Side chains and strand pairing in a minibinder for octopus dynein light chain

The starting design is an 84-residue minibinder that lays its strands along exposed strands of dynein light chain from Octopus.

Target: MAEPTEKKEAEQKAALPGYALVKYSDMVPEMKTETLELVIVACEKFVDNNELAARSIKEAMDKKFKGRWHVVVGEGFGFEITYELHKLLYLFFGGNLAILIWNM

Starting binder: GEKRTMREPFEEPGGPPYLPSDDDDDDDDDDVVVLALIYYKTPDGKYYVWTLVSKGDQISIKKTPKEVTKEELEKLKEELRKRQ

Structure prediction before any mutation:
Amino acid sequence: MAEPTEKKEAEQKAALPGYALVKYSDMVPEMKTETLELVIVACEKFVDNNELAARSIKEAMDKKFKGRWHVVVGEGFGFEITYELHKLLYLFFGGNLAILIWNM
Amino acid sequence: GEKRTMREPFEEPGGPPYLPSDDDDDDDDDDVVVLALIYYKTPDGKYYVWTLVSKGDQISIKKTPKEVTKEELEKLKEELRKRQ
Repeated sequence: MAEPTEKKEAEQKAALPGYALVKYSDMVPEMKTETLELVIVACEKFVDNNELAARSIKEAMDKKFKGRWHVVVGEGFGFEITYELHKLLYLFFGGNLAILIWNM
Repeated sequence: GEKRTMREPFEEPGGPPYLPSDDDDDDDDDDVVVLALIYYKTPDGKYYVWTLVSKGDQISIKKTPKEVTKEELEKLKEELRKRQ
């Protein structure tokens, strides 16, 4: 018989560091996985510097994949974009950081 | 290639997002086609917008966002949607 626990020690481990939550993507699976890896590395490396994170992601995308990539990093922005089919990733990092990546 | 569109409205006040640019252009181009809008709202109720534009066969992002009213932003959205 399992012993009941009276203590609620489920103190939230609120956001786990390094978590990416994809809101939308039409990237093929290999590209999506590689892009997510780039994003996670950049955001973990530049925790308090969204400008350097955004620049790092863009440089890596431009180097790894063909075309000119666009990257937006921030906690709150709206957008209306036209993008190349299969070249969009929109995600949240750490619960409150939005990252939008696309090609045209 | 085949193009698609995506729209995500956002009305919560905050600070600017970060957009890296490849180009060193500084708002001196007049004959451009707007391809995308990125925008945010500040706590004092003003809107700021970056535009991605094409001039000839080049695509660039203007370096500095433009302050706009909400009415101006909605007109920019409508103009963009007519081209999509």

The binder's first and third strands both make backbone hydrogen bonds to the target stretch from G78 to Y83, and its second strand runs beside target V71 to V73, next to a helix. Binder R7, K77, L80 and R81 gather around target E80. All structures and effects described here come from computational models, and none has been checked by experiment. Each mutant is built on the running best and compared with it.

E8L/P17Y is predicted to impair binding severely. Binder L8 keeps the backbone bond to target F79 but gives up the salt bridge to target K23. Y17 touches the same target residues as the proline, V72 and F77, while binder F10 leaves the target's G76–F77 loop. Neither mutation can be blamed separately.

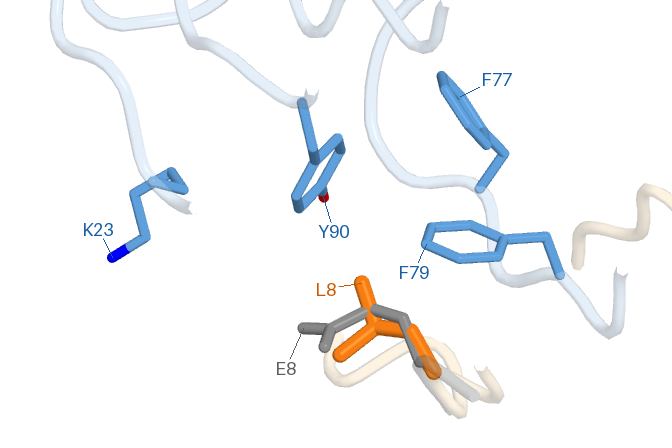
E8L near target K23, F77, F79 and Y90, with the old side chain gray, the new one orange and target residues blue. Only one of the repeated predictions is pictured each time, with dashes for its possible hydrogen bonds; the text counts only contacts that most of the models share.

With L37R, predicted affinity decreases. The backbone bond to target E80 survives, but the arginine forms no salt bridge with it, and binder M6 and D22 lose their contacts with target Y90 and R68, respectively. A long, charged side chain may fit this strand position poorly.

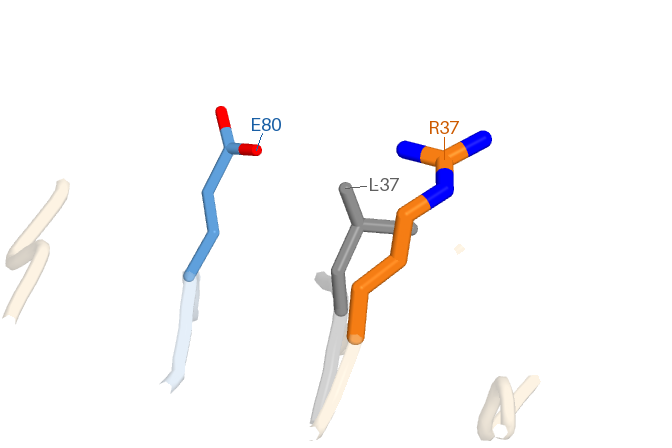
L37R beside target E80.

E8P/D23I/L37V/I38T is expected to reduce affinity greatly. The model cannot place this binder reliably, so explanations are tentative. Proline lacks the amide hydrogen used in strand pairing, and threonine brings a polar group to where I38 met target V72, F77 and W102.

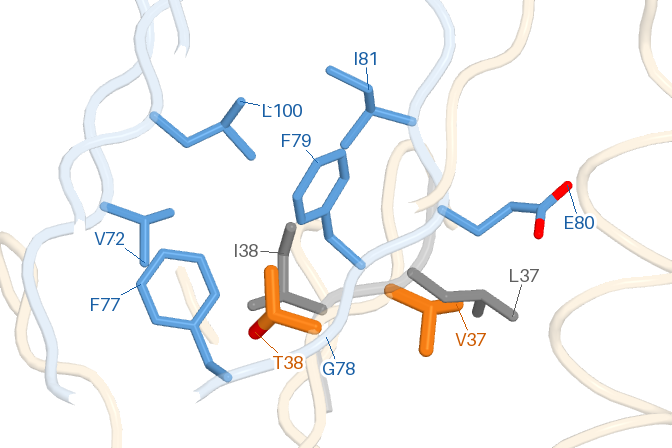
I38T and L37V with target V72, F77, F79, E80 and I81.

Predicted affinity also decreases for R7A/E8G. The binder gives up its salt bridges from R7 to target E80 and from E8 to target K23. G8 still pairs with the backbone of target F79 but has no side chain to cover that ring or Y90. Lost charge pairing and lost packing could both contribute.

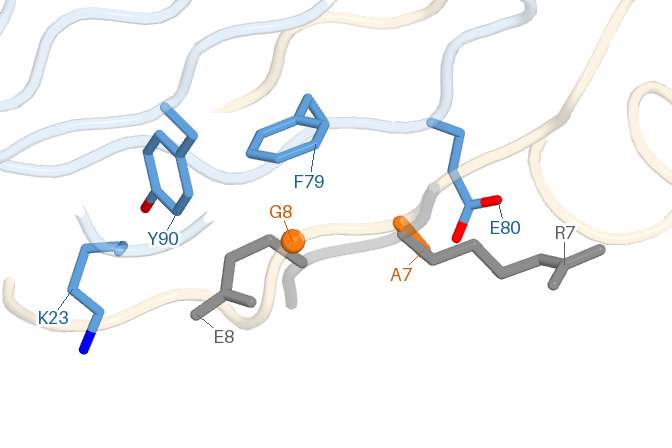
E8G and R7A with target K23, F79, E80 and Y90.

P20S leaves predicted affinity about the same. Serine touches less of the target helix, keeping A54 and K58 but losing R55. Unlike proline, it makes a backbone hydrogen bond to target V71, and binder S21 gains a bond to target H70. These changes may cancel, and the mutation is not kept.

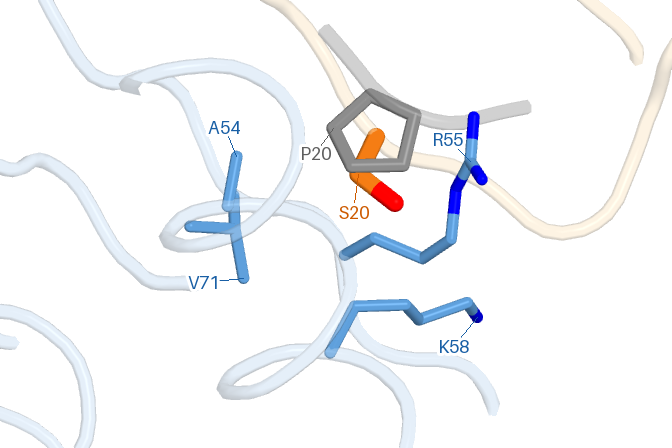
P20S with target A54, R55, K58 and V71.

R81Y is predicted to impair binding sharply. The arginine, on the binder's helix, forms a salt bridge with target E80, whereas tyrosine finds no stable partner. Binder F10 and D22 also lose contacts. Because this is a single mutation, it is good evidence that the model values arginine here, probably for its charge.

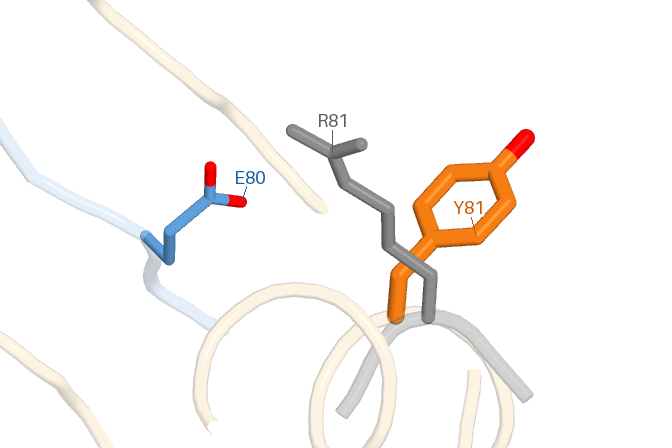
R81Y near target E80.

For R4F/Y18R/D22R/K77R, predicted affinity falls a long way. Binder F4 preserves the old contacts, and R77 adds a salt bridge to target E80. However, R18 trades target A54 for N50, and R22 loses the aspartate's salt bridges to target K58 and R68. Reversing a charge beside those basic residues is a plausible cause, though not an isolated one.

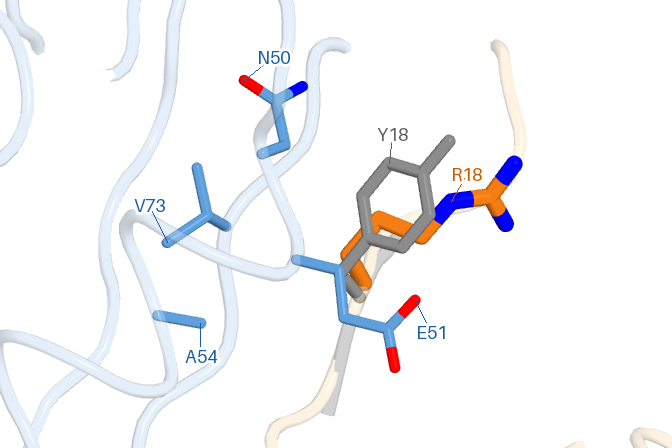
Y18R with target N50, E51, A54 and V73.

P17T has essentially no effect on predicted affinity and is set aside. This binder loop residue stays against target F77 and exchanges V72 for G74, suggesting that the proline ring is dispensable.

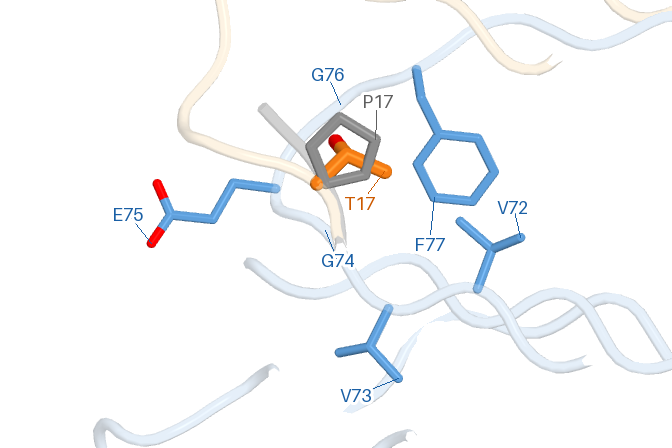
P17T along target V72 to F77.

R7E/P9R/L19M/L37M is expected to reduce affinity substantially. Binder E7 puts a negative charge beside target E80, turning a salt bridge into a likely repulsion. R9 makes no lasting contact, and both methionines retain the leucines' interactions. The charge reversal is the clearest suspect of the four.

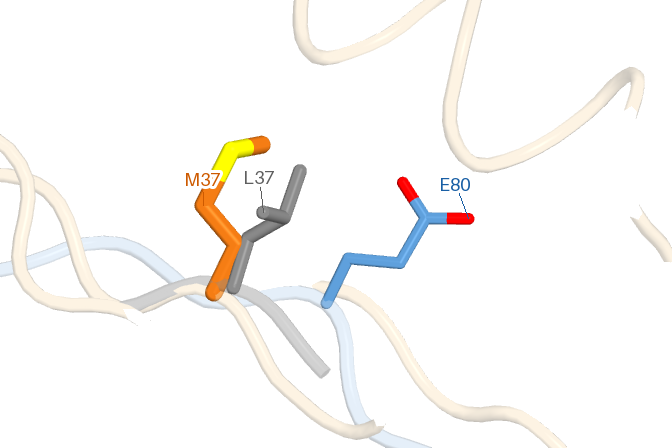
L37M beside target E80.

L19F is predicted to improve binding. The leucine, on the binder's second strand, touches target V72, and phenylalanine reaches W102 as well. The larger ring probably covers this hydrophobic patch more fully, even though binder D22 loses its salt bridge to target R68. This mutant becomes the running best.

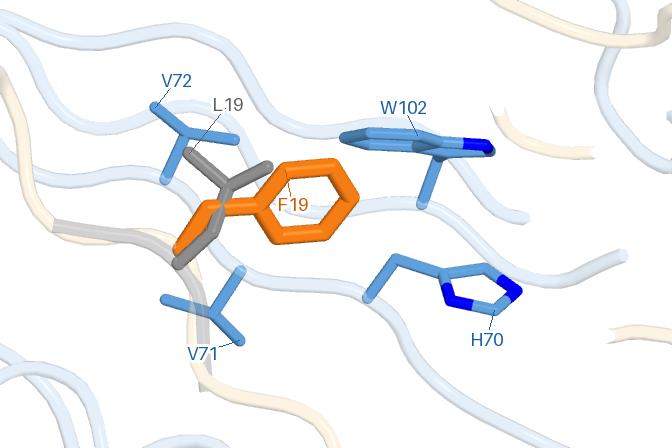
L19F with target H70, V71, V72 and W102.

With P20G/D23E, predicted affinity increases again, and both mutations are carried forward. Glycine gives up the target helix and bonds to the backbone of target V71, while E23 lets go of target R68. Elsewhere, binder G15 gains a backbone bond to target G76, Y40 meets target F77, and D57 bonds to target R68, although F19 slips off W102. Serine made the V71 bond without a net benefit, so the wider rearrangement may matter more than that bond.

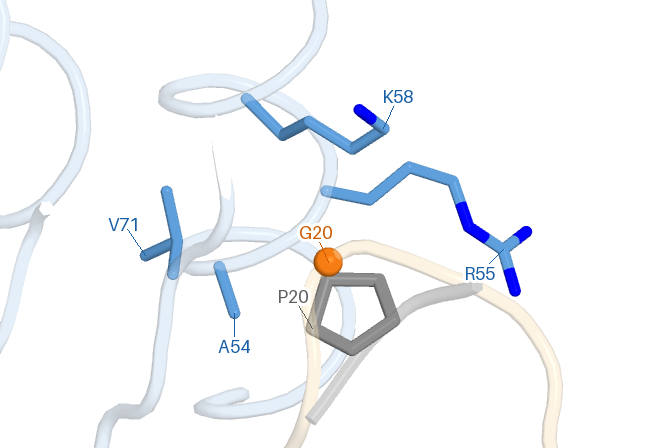
P20G with target A54, R55, K58 and V71.

K3L/R4G/E8V/F10Y is expected to enhance affinity and becomes the running best. Binder L3 and V8 give up salt bridges to target E84 and K23, yet L3 still rests against target T82 and M104, and V8 against F79 and Y90. G4 retains only its backbone bond to target Y83, Y10 keeps the phenylalanine's contacts, and binder Q84 gains a bond to the backbone of target I81. Valine's preference for strands may help, but the credit belongs to the set. The K23 salt bridge appears dispensable, so its loss is unlikely to explain the earlier position 8 mutants by itself.

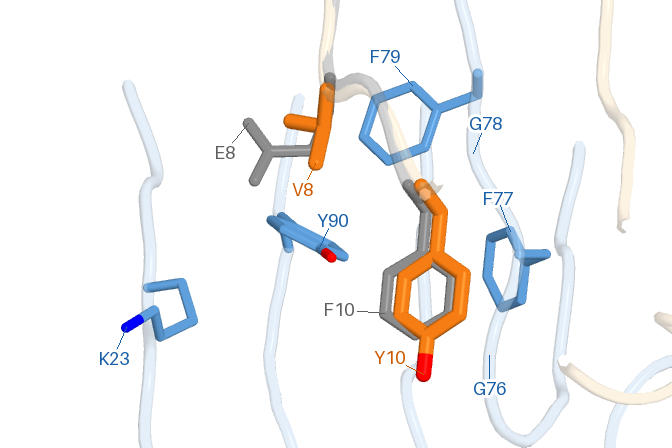
E8V and F10Y with target K23, G76, F77, F79 and Y90.

Predicted affinity hardly moves with G15F, which is not kept. The new ring on this binder loop lies against target E75, and the backbone bond to E75 remains, but the one to G76 goes. Added packing may simply offset that loss.

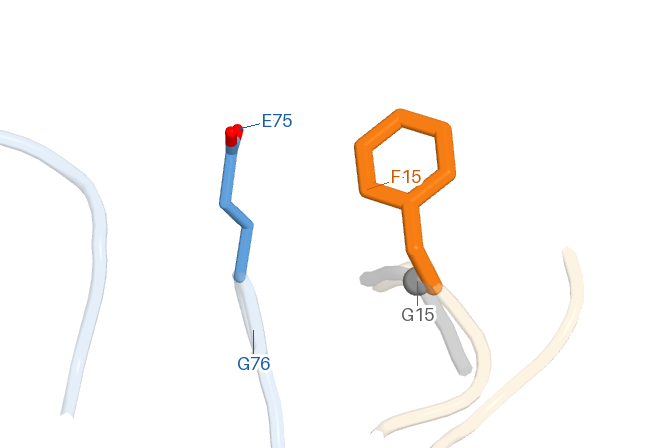
G15F with target E75 and G76.

L37M/L52K is predicted to impair binding. Binder M37 adds contact with target E80, and K52 stays against target H70 and W102 while forming a hydrogen bond to H70. Meanwhile, binder S21, Y39 and I59 lose touch with target H70, F79 and M104, respectively. A charge on this aromatic patch may be costly, although methionine's share is unknown.

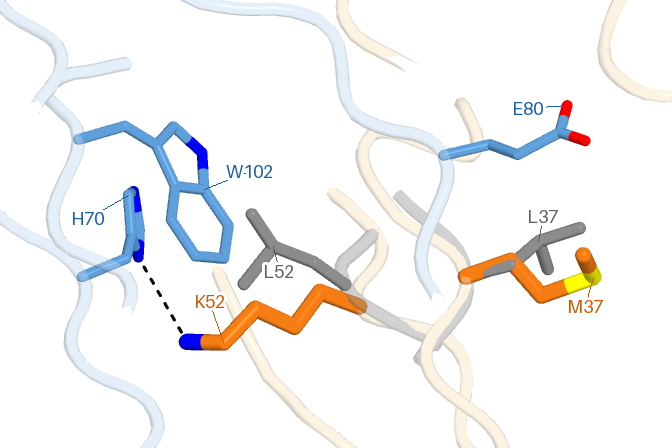
L37M and L52K with target H70, E80 and W102.

L3E is neutral for predicted affinity, so leucine stays. Glutamate touches target T82 and M104, as leucine and lysine do. This binder position seems to care little about charge.

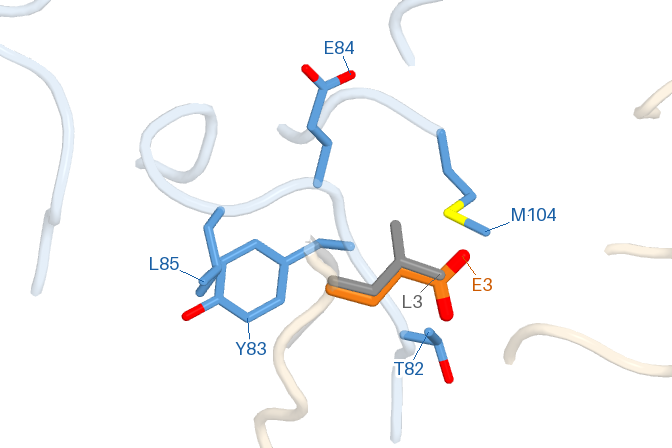
L3E with target T82, E84 and M104.

Predicted affinity decreases steeply for E2R/T5M/V8K/I59E. Binder R2 and K8 keep the old contacts, and M5 only grazes the target. E59 gains a salt bridge to target R68 and a hydrogen bond to H70 but leaves M104, and binder Q84 loses its bond to target I81. Charges replacing hydrophobic side chains at 8 and 59 may be responsible, though the contacts do not settle it.

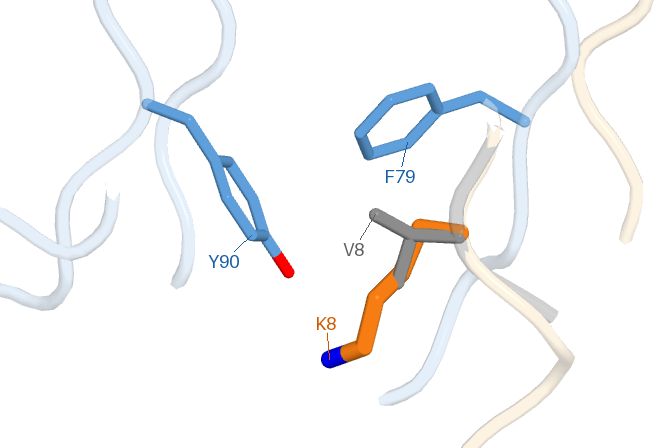
V8K with target F79 and Y90.

T5S/Y10L is predicted to bind about as well as the running best and is not adopted. Binder position 5 stays at the fringe of the interface, and L10 covers target G76 and F77 as tyrosine does, though binder Y40 leaves F77. An aromatic ring at 10 seems optional.

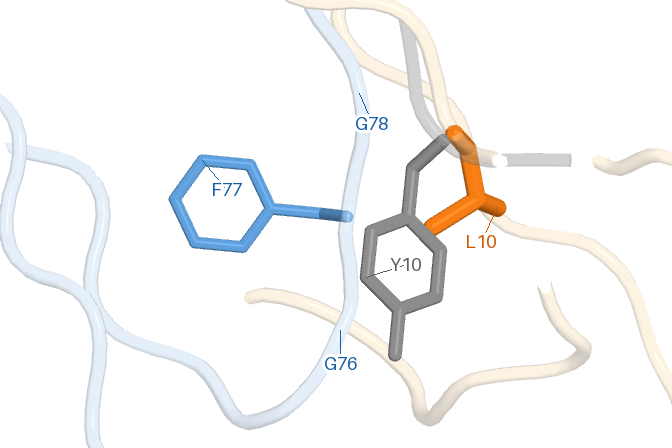
Y10L with target G76, F77 and G78.

G20F/L80I is expected to reduce affinity greatly. Binder F20 keeps the bond to target V71 and restores contact with helix residues A54, R55 and K58, while I80 still touches target E80. Binder P17 and F19 also regain contacts, but G15 loses its backbone bonds to target E75 and G76. The bulky ring may shift the strand and its preceding loop, although an effect of isoleucine cannot be excluded.

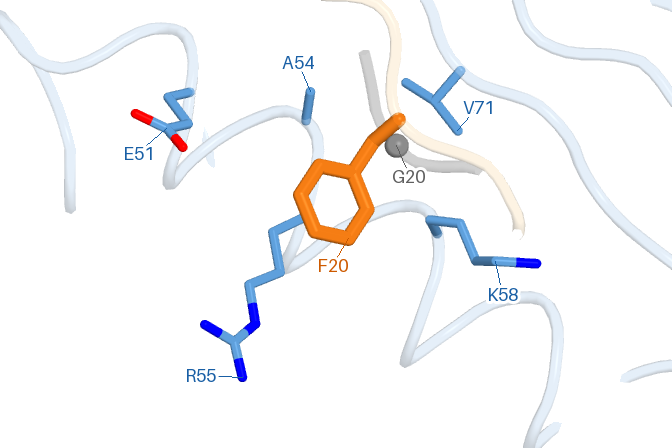
G20F with target E51, A54, R55, K58 and V71.

The best design overall carries K3L/R4G/E8V/F10Y/L19F/P20G/D23E. It is predicted to bind far better than the starting design, with a confidently modelled interface.

Final binder: GELGTMRVPYEEPGGPPYFGSDEDDDDDDDDVVVLALIYYKTPDGKYYVWTLVSKGDQISIKKTPKEVTKEELEKLKEELRKRQ

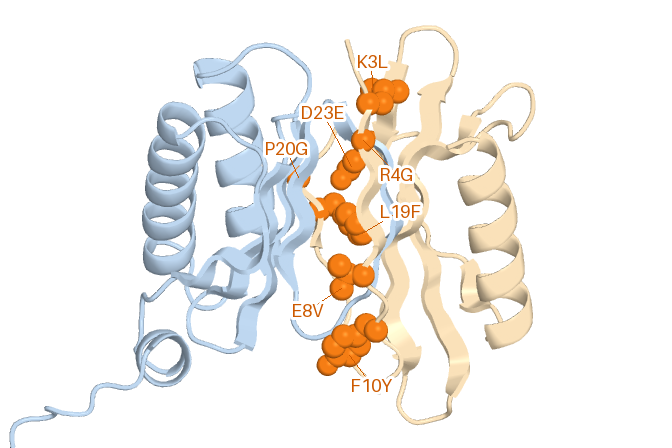
The final complex, with the target pale blue, the binder pale orange and side chains that differ from the start as orange spheres.

For this target, the predictions favor a binder that pairs its backbone with exposed strand edges: binder positions 4, 6, 8, 35, 37 and 39 with target G78 to Y83, and positions 18 and 20 with target V73 and V71. They favor hydrophobic cover alongside, with M6 and V8 over target F79 and Y90, F19 and I38 at V72, and L52 and I59 around H70, W102 and M104. Of these, only phenylalanine at 19 has an isolated predicted benefit. Target E80 is best met by positive charge, most clearly binder R81 and probably R7. Binder position 20 does best as glycine in the combinations tried, while 3, 10, 15 and 17 allow some variety.

The predictions argue against removing R81 or placing arginine at 37. Less certainly, since these mutations come in groups, they disfavor an acid at 7, proline or glycine at 8, a bulky ring at 20, and polar or charged side chains at 38, 52 and 59.